Engineer: The starting design is an antibody Fv against a UPF0033 domain-containing protein from Alphaproteobacteria. How does it sit?

Target: MRDDVEDDADSWRADRTLDARGLACPLPVLKARKWLVTMSAGETLLVEATDPMAAIDIPHLCQQDCHRLVRQERSADPGRPLLRFLIERGATAQPV

Starting design: VH: QVQLVQSGAEVKKPGASVKLSCKASGYTFSDYYINWVRQAPGQGLEWIGRIRASKGIISYAQKFQGRATLTADESTSTAYMELSSLRSEDTAVYFCARAGGPSNSQAFGYWGQGTLVTVSS VL: DIQMTQSPSSLSASVGDRVTITCRASQSVDDQLNWYQQKPGKAPKLLIYAASNLESGVPSRFSGSGSGTDFTLTISSLQPEDFATYYCQQGWSRFITFGQGTKVEIK

Analyst: The structures and binding effects here are model predictions, so experiments could show something different. Numbering runs sequentially along each chain, and any residue not marked heavy or light is the target's.

The heavy chain covers loops and strands. Heavy Arg50 and Arg52 form salt bridges with Glu43 and Asp15, heavy Tyr33 hydrogen-bonds to Glu43, and heavy Asp31, Tyr32 and Pro102 rest against Arg13. The light chain meets a helix, where light Asp30 pairs with Lys31 and light Trp92 lies against Lys34, Trp35 and Thr38. This design is our first reference.

Engineer: What happens with heavy I57V in CDR-H2 and light R94Q in CDR-L3?

Analyst: Predicted binding is unchanged. Heavy Ile57 only grazes the stretch from Ser40 to Glu43, and valine reaches less of it. Light Gln94 turns a glancing contact into a hydrogen bond with Ser40, as heavy Arg50 also gains one there, but these bring no net benefit. The reference stays.

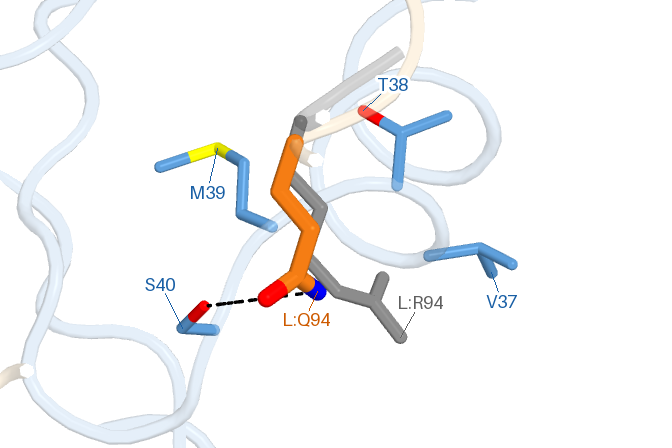
Light R94Q beside target Val37, Thr38, Met39 and Ser40, with the old side chain gray, the new one orange and target residues blue. In every panel, a dashed line is a polar contact in that particular model; the text counts only contacts that most of the models share.

Engineer: How about heavy Y33N in CDR-H1, with heavy P102L and S105W in CDR-H3?

Analyst: The calculation strongly disfavors this design and finds no reliable binding position. Asparagine lacks the ring that heavy Tyr33 lays against Glu43, leucine replaces the rigid proline at Arg13, and tryptophan adds bulk near Asp15 and Arg16. Any of these could be responsible.

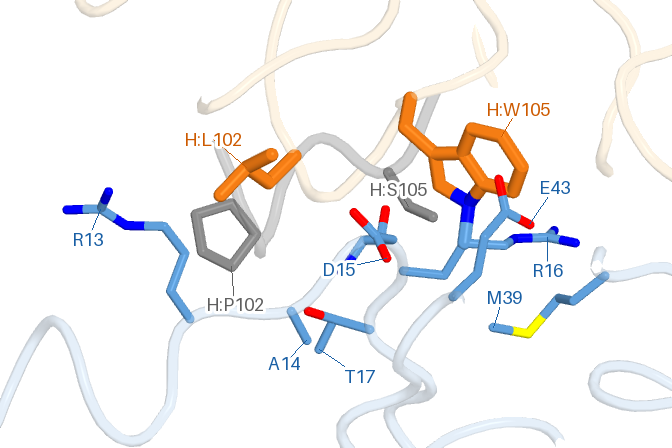
Heavy P102L and S105W with target Arg13 through Thr17, Met39 and Glu43.

Engineer: And heavy Y33F and R52Y, together with light D31S in CDR-L1?

Analyst: These are predicted to weaken binding greatly, leaving the placement uncertain. Tyrosine cannot supply the charge that heavy Arg52 offers Asp15, and phenylalanine lacks the hydroxyl of heavy Tyr33. Light Asp31 only brushes Trp35. The salt bridge is a plausible culprit, though it isn't tested alone.

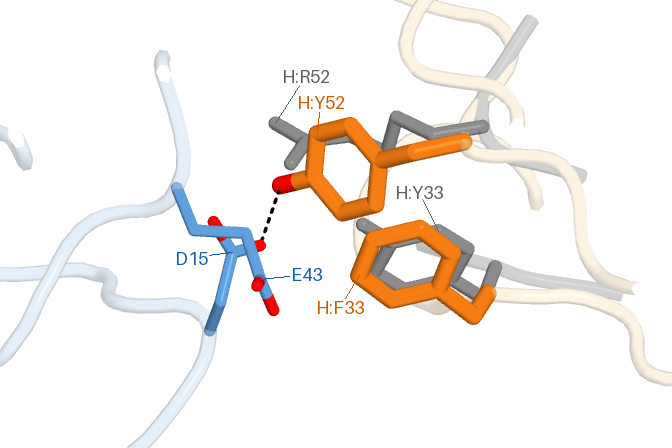
Heavy R52Y and Y33F near target Asp15 and Glu43.

Engineer: What does light G91Y in CDR-L3 do alone?

Analyst: It leaves predicted binding about level, so it isn't kept. The backbone of light Gly91 hydrogen-bonds to Arg16, whereas tyrosine hardly reaches that residue. The antibody shifts and heavy Pro102 leaves Arg13. New bonds may compensate, including heavy Lys55 with Glu88 and heavy Asn104 with the Ala14 backbone.

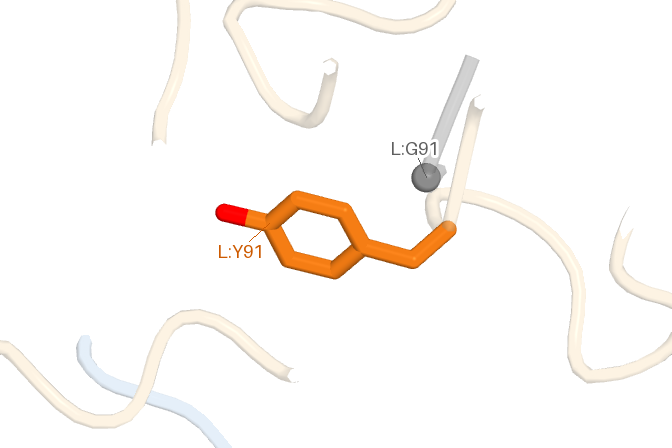
Light G91Y, with no target residue close enough to be drawn.

Engineer: Take heavy R52K, with heavy G100I and A107I in CDR-H3.

Analyst: That design is predicted to bind far more weakly and has no dependable orientation. Lysine keeps the positive charge but lacks arginine's reach and forked tip, which may matter at Asp15. Heavy Gly100 and Ala107 have no lasting target contact, though larger residues could reshape their loop. The effects can't be separated here.

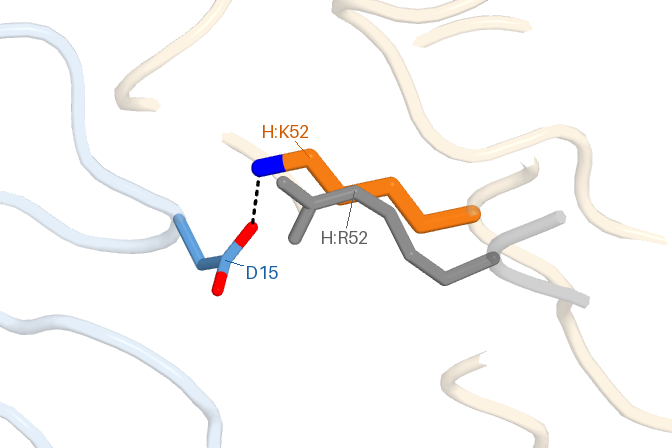
Heavy R52K beside target Asp15.

Engineer: What about heavy D31E in CDR-H1?

Analyst: The calculation has no real preference. Aspartate lies against Arg13, while the longer glutamate only skims it, and heavy Pro102 also loses its contact there. That suggests this packing contributes little. We keep the reference.

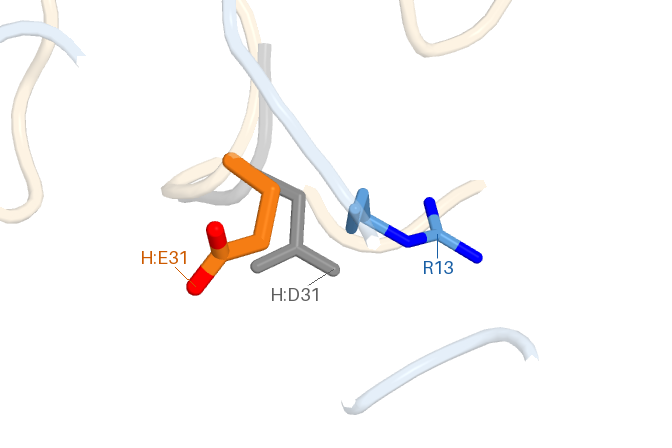
Heavy D31E beside target Arg13.

Engineer: Suppose we combine heavy K55Y in CDR-H2 with light Q32V in CDR-L1.

Analyst: Predicted binding is sharply reduced, and no trustworthy complex emerges. In the reference, heavy Lys55 hydrogen-bonds to the Gly42 backbone and light Gln32 leans on Trp35. A rigid ring and a short branched side chain may be poor substitutes for those flexible polar ones, but either mutation could dominate.

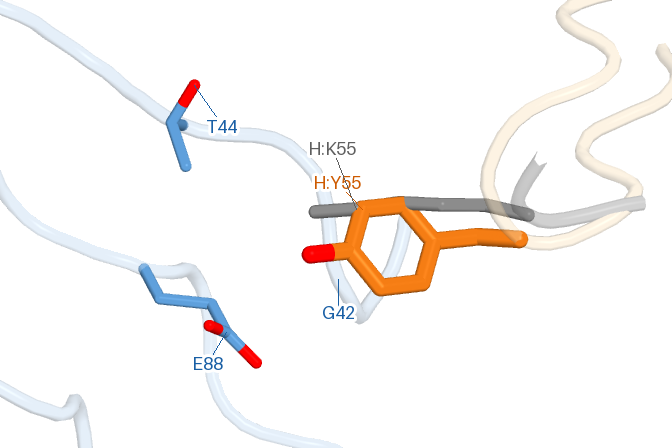
Heavy K55Y, laid onto the earlier design's pose, near target Gly42, Thr44 and Glu88.

Engineer: How do heavy Y32W in CDR-H1 and heavy S59T in CDR-H2 fare?

Analyst: Predicted binding stays about the same, and neither is adopted. Tryptophan rests on Arg13 as tyrosine does, and threonine, like serine, just grazes Ser40. The antibody shifts, separating heavy Pro102 from Arg13 and placing heavy Lys55 between an attractive Glu88 and a repulsive Arg68.

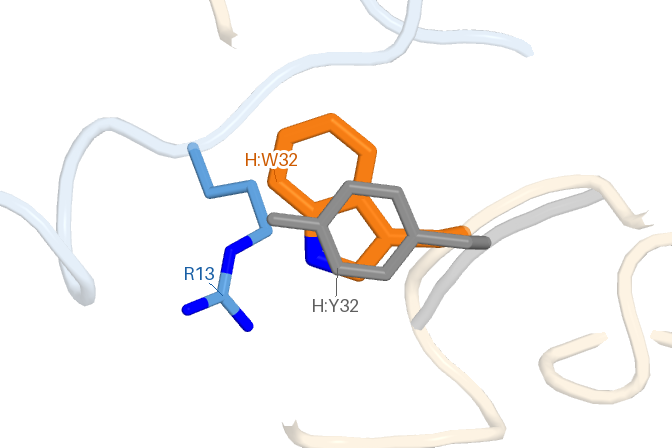
Heavy Y32W beside target Arg13.

Engineer: And trimming side chains with heavy I57A and P102G?

Analyst: The pair is neither favored nor disfavored by the calculation. Heavy Ala57 loses steady contact with the target. Heavy Gly102 trades proline's packing on Arg13 for a backbone hydrogen bond to Thr17, and in the shifted complex heavy Ser105 meets Arg16 and Thr17. Gains and losses seem to cancel, so the reference stands.

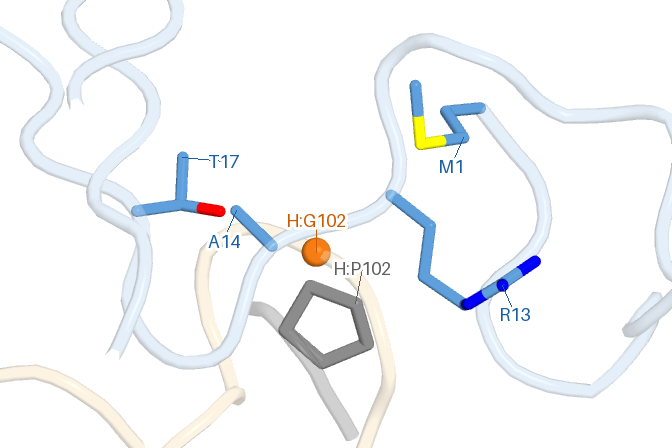
Heavy P102G with target Met1, Arg13, Ala14 and Thr17.

Engineer: What follows from heavy S105E with light Q32F?

Analyst: Binding is predicted to weaken severely, with no convincing placement. Heavy Ser105 sits near both Asp15 and Arg16, so glutamate could be repelled by one even while attracted to the other. Phenylalanine may fit Trp35 less well than light Gln32 does. Both explanations are conjecture.

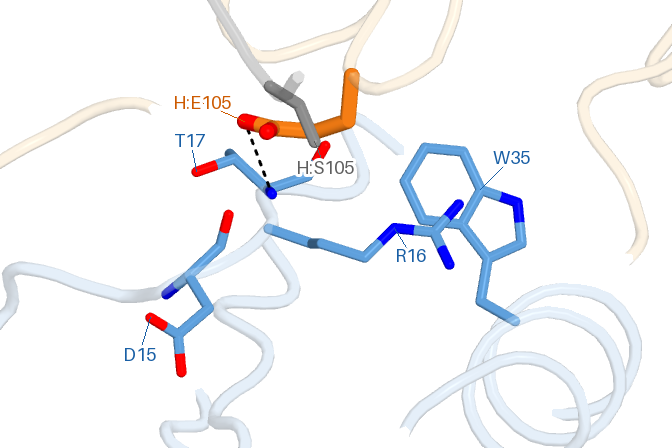
Heavy S105E with target Asp15, Arg16, Thr17 and Trp35.

Engineer: What about heavy G100I paired with light W92L in CDR-L3?

Analyst: This design is predicted to bind more tightly and becomes the reference. Light Leu92 keeps the backbone hydrogen bonds to Arg16 and Thr38 and still nestles against Trp35 and Thr38, but no longer covers Lys34. That lysine now forms a salt bridge with light Asp30 and a hydrogen bond with light Ser28, so the smaller side chain may free it for polar partners. Heavy Arg50 also bonds to Ser40, while heavy Asp31 loses its packing on Arg13. Heavy Ile100 makes no steady contact, but could still contribute through loop shape.

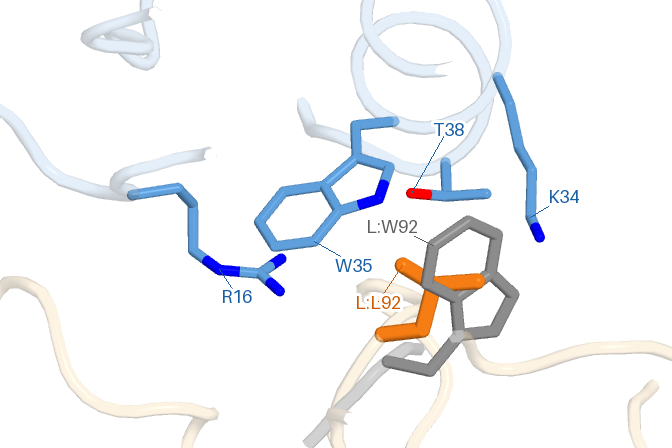
Light W92L with target Arg16, Lys34, Trp35 and Thr38.

Engineer: From there, what does heavy S103G in CDR-H3 do?

Analyst: It is predicted to strengthen binding, and we carry it forward. Serine only skirts the stretch from Ala14 to Thr17, whereas glycine makes backbone-to-backbone hydrogen bonds with both of those residues. Its flexibility may help the two backbones line up. Heavy Ser105 also settles against Asp15, although heavy Lys55 loses a salt bridge to it.

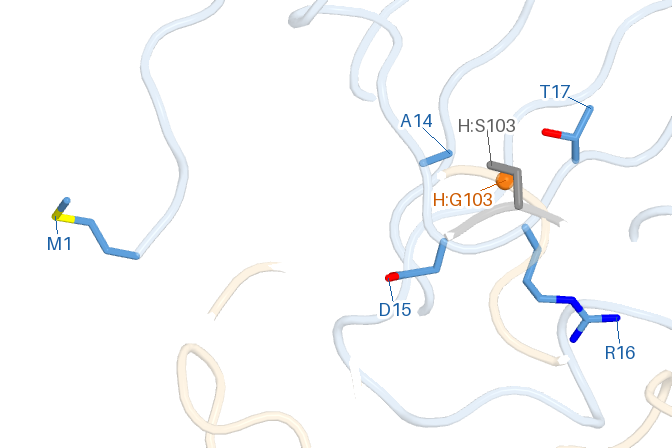
Heavy S103G with target Met1 and Ala14 through Thr17.

Engineer: And heavy G103W with N104H next to it?

Analyst: Predicted binding is reduced, so the reference holds. Tryptophan retains the backbone bonds, adds one to Trp12, and spreads over residues including Ala9, Trp12, Arg13 and Leu46. Heavy His104 stays in faint contact with Asp15, like the asparagine. These contacts don't explain the decline, but they show that touching more surface need not help.

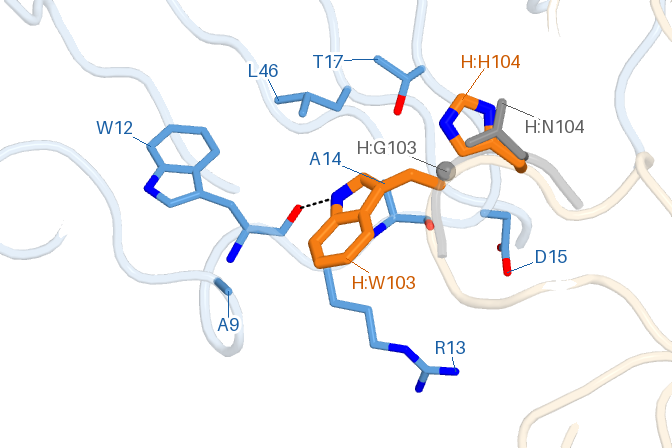
Heavy G103W and N104H with target Ala9, Trp12, Arg13, Ala14, Asp15, Thr17 and Leu46.

Engineer: How about heavy Y33F, with heavy A99G and A107I in CDR-H3?

Analyst: The calculation favors this combination, making it the new reference. Heavy Phe33 gives up the hydrogen bond to Glu43 and lies against both Glu43 and Asp15. Heavy Gly99 and Ile107 have no sustained target contact, so any effect is probably indirect. The backbone of heavy Asp31 bonds to Arg13, heavy Lys55 trades Gly42 for Glu88 near Arg68, and heavy Pro102 and Ser105 lose their packing.

No single mutation earns the credit. Still, heavy Y33F and A107I, like G100I, also appear in strongly disfavored designs, so their company matters. Each of those designs also replaces heavy Arg52.

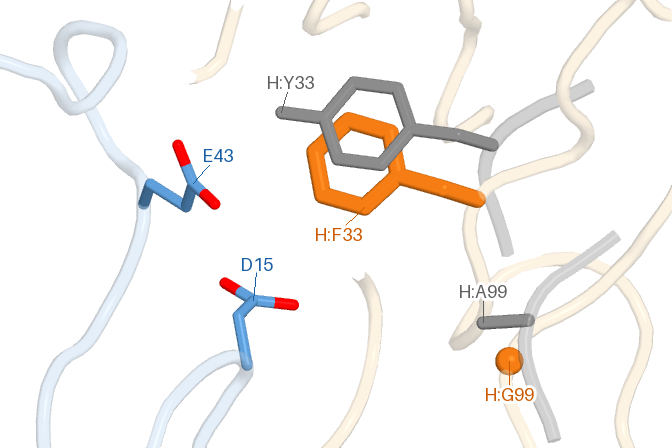
Heavy Y33F and A99G with target Asp15 and Glu43.

Engineer: What happens with heavy F33V and light G91Y?

Analyst: They are heavily disfavored by the calculation, which cannot place the antibody with confidence. Valine removes the ring against Asp15 and Glu43, and tyrosine may disturb the light chain's backbone bond to Arg16. Light G91Y alone is neutral in the starting design, which points toward the lost ring, although the background now differs.

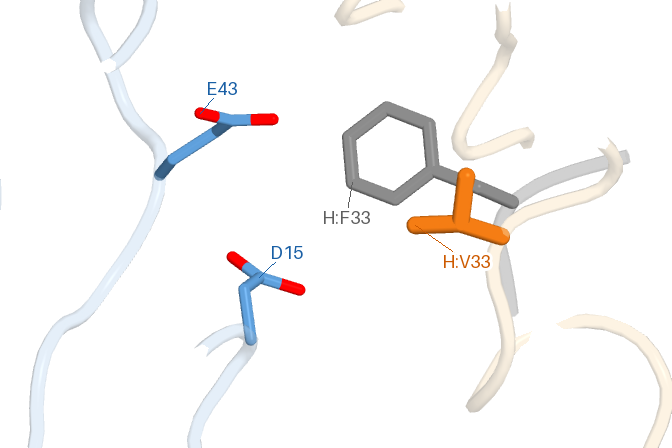
Heavy F33V near target Asp15 and Glu43.

Engineer: Which design comes out best overall?

Analyst: The current reference, carrying heavy Y33F, A99G, G100I, S103G and A107I, plus light W92L. It is predicted to bind far more tightly than the start, with a confidently modelled interface.

Final design: VH: QVQLVQSGAEVKKPGASVKLSCKASGYTFSDYFINWVRQAPGQGLEWIGRIRASKGIISYAQKFQGRATLTADESTSTAYMELSSLRSEDTAVYFCARGIGPGNSQIFGYWGQGTLVTVSS VL: DIQMTQSPSSLSASVGDRVTITCRASQSVDDQLNWYQQKPGKAPKLLIYAASNLESGVPSRFSGSGSGTDFTLTISSLQPEDFATYYCQQGLSRFITFGQGTKVEIK

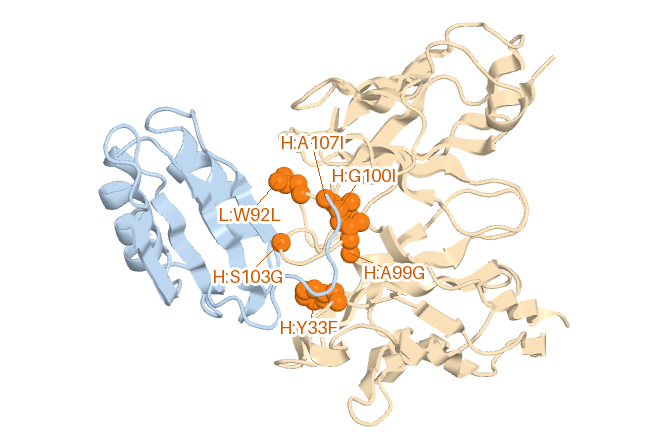
The whole final complex, with the target pale blue, the binder pale orange and side chains that differ from the start as orange spheres.

Engineer: So what does this target want from a binder?

Analyst: The predictions favor heavy Arg50 and Arg52 facing the acidic Glu43 and Asp15, with an aromatic ring at heavy 33 that needs no hydroxyl. They favor glycine at heavy 103, letting heavy 103 to 105 pair with the target backbone around Ala14, Asp15 and Thr17. On the helix, the preferred design has light Asp30 meeting Lys31 and Lys34, light Gln32 against Trp35, and a medium-sized hydrophobic leucine at light 92, whose backbone bonds to Arg16 and Thr38.

The calculations argue against replacing heavy Arg52 or light Gln32, shrinking heavy 33, putting bulk or negative charge at heavy 105, and enlarging heavy 103 and 104 together. All those warnings come from combined mutations, so the blame on any one position remains tentative.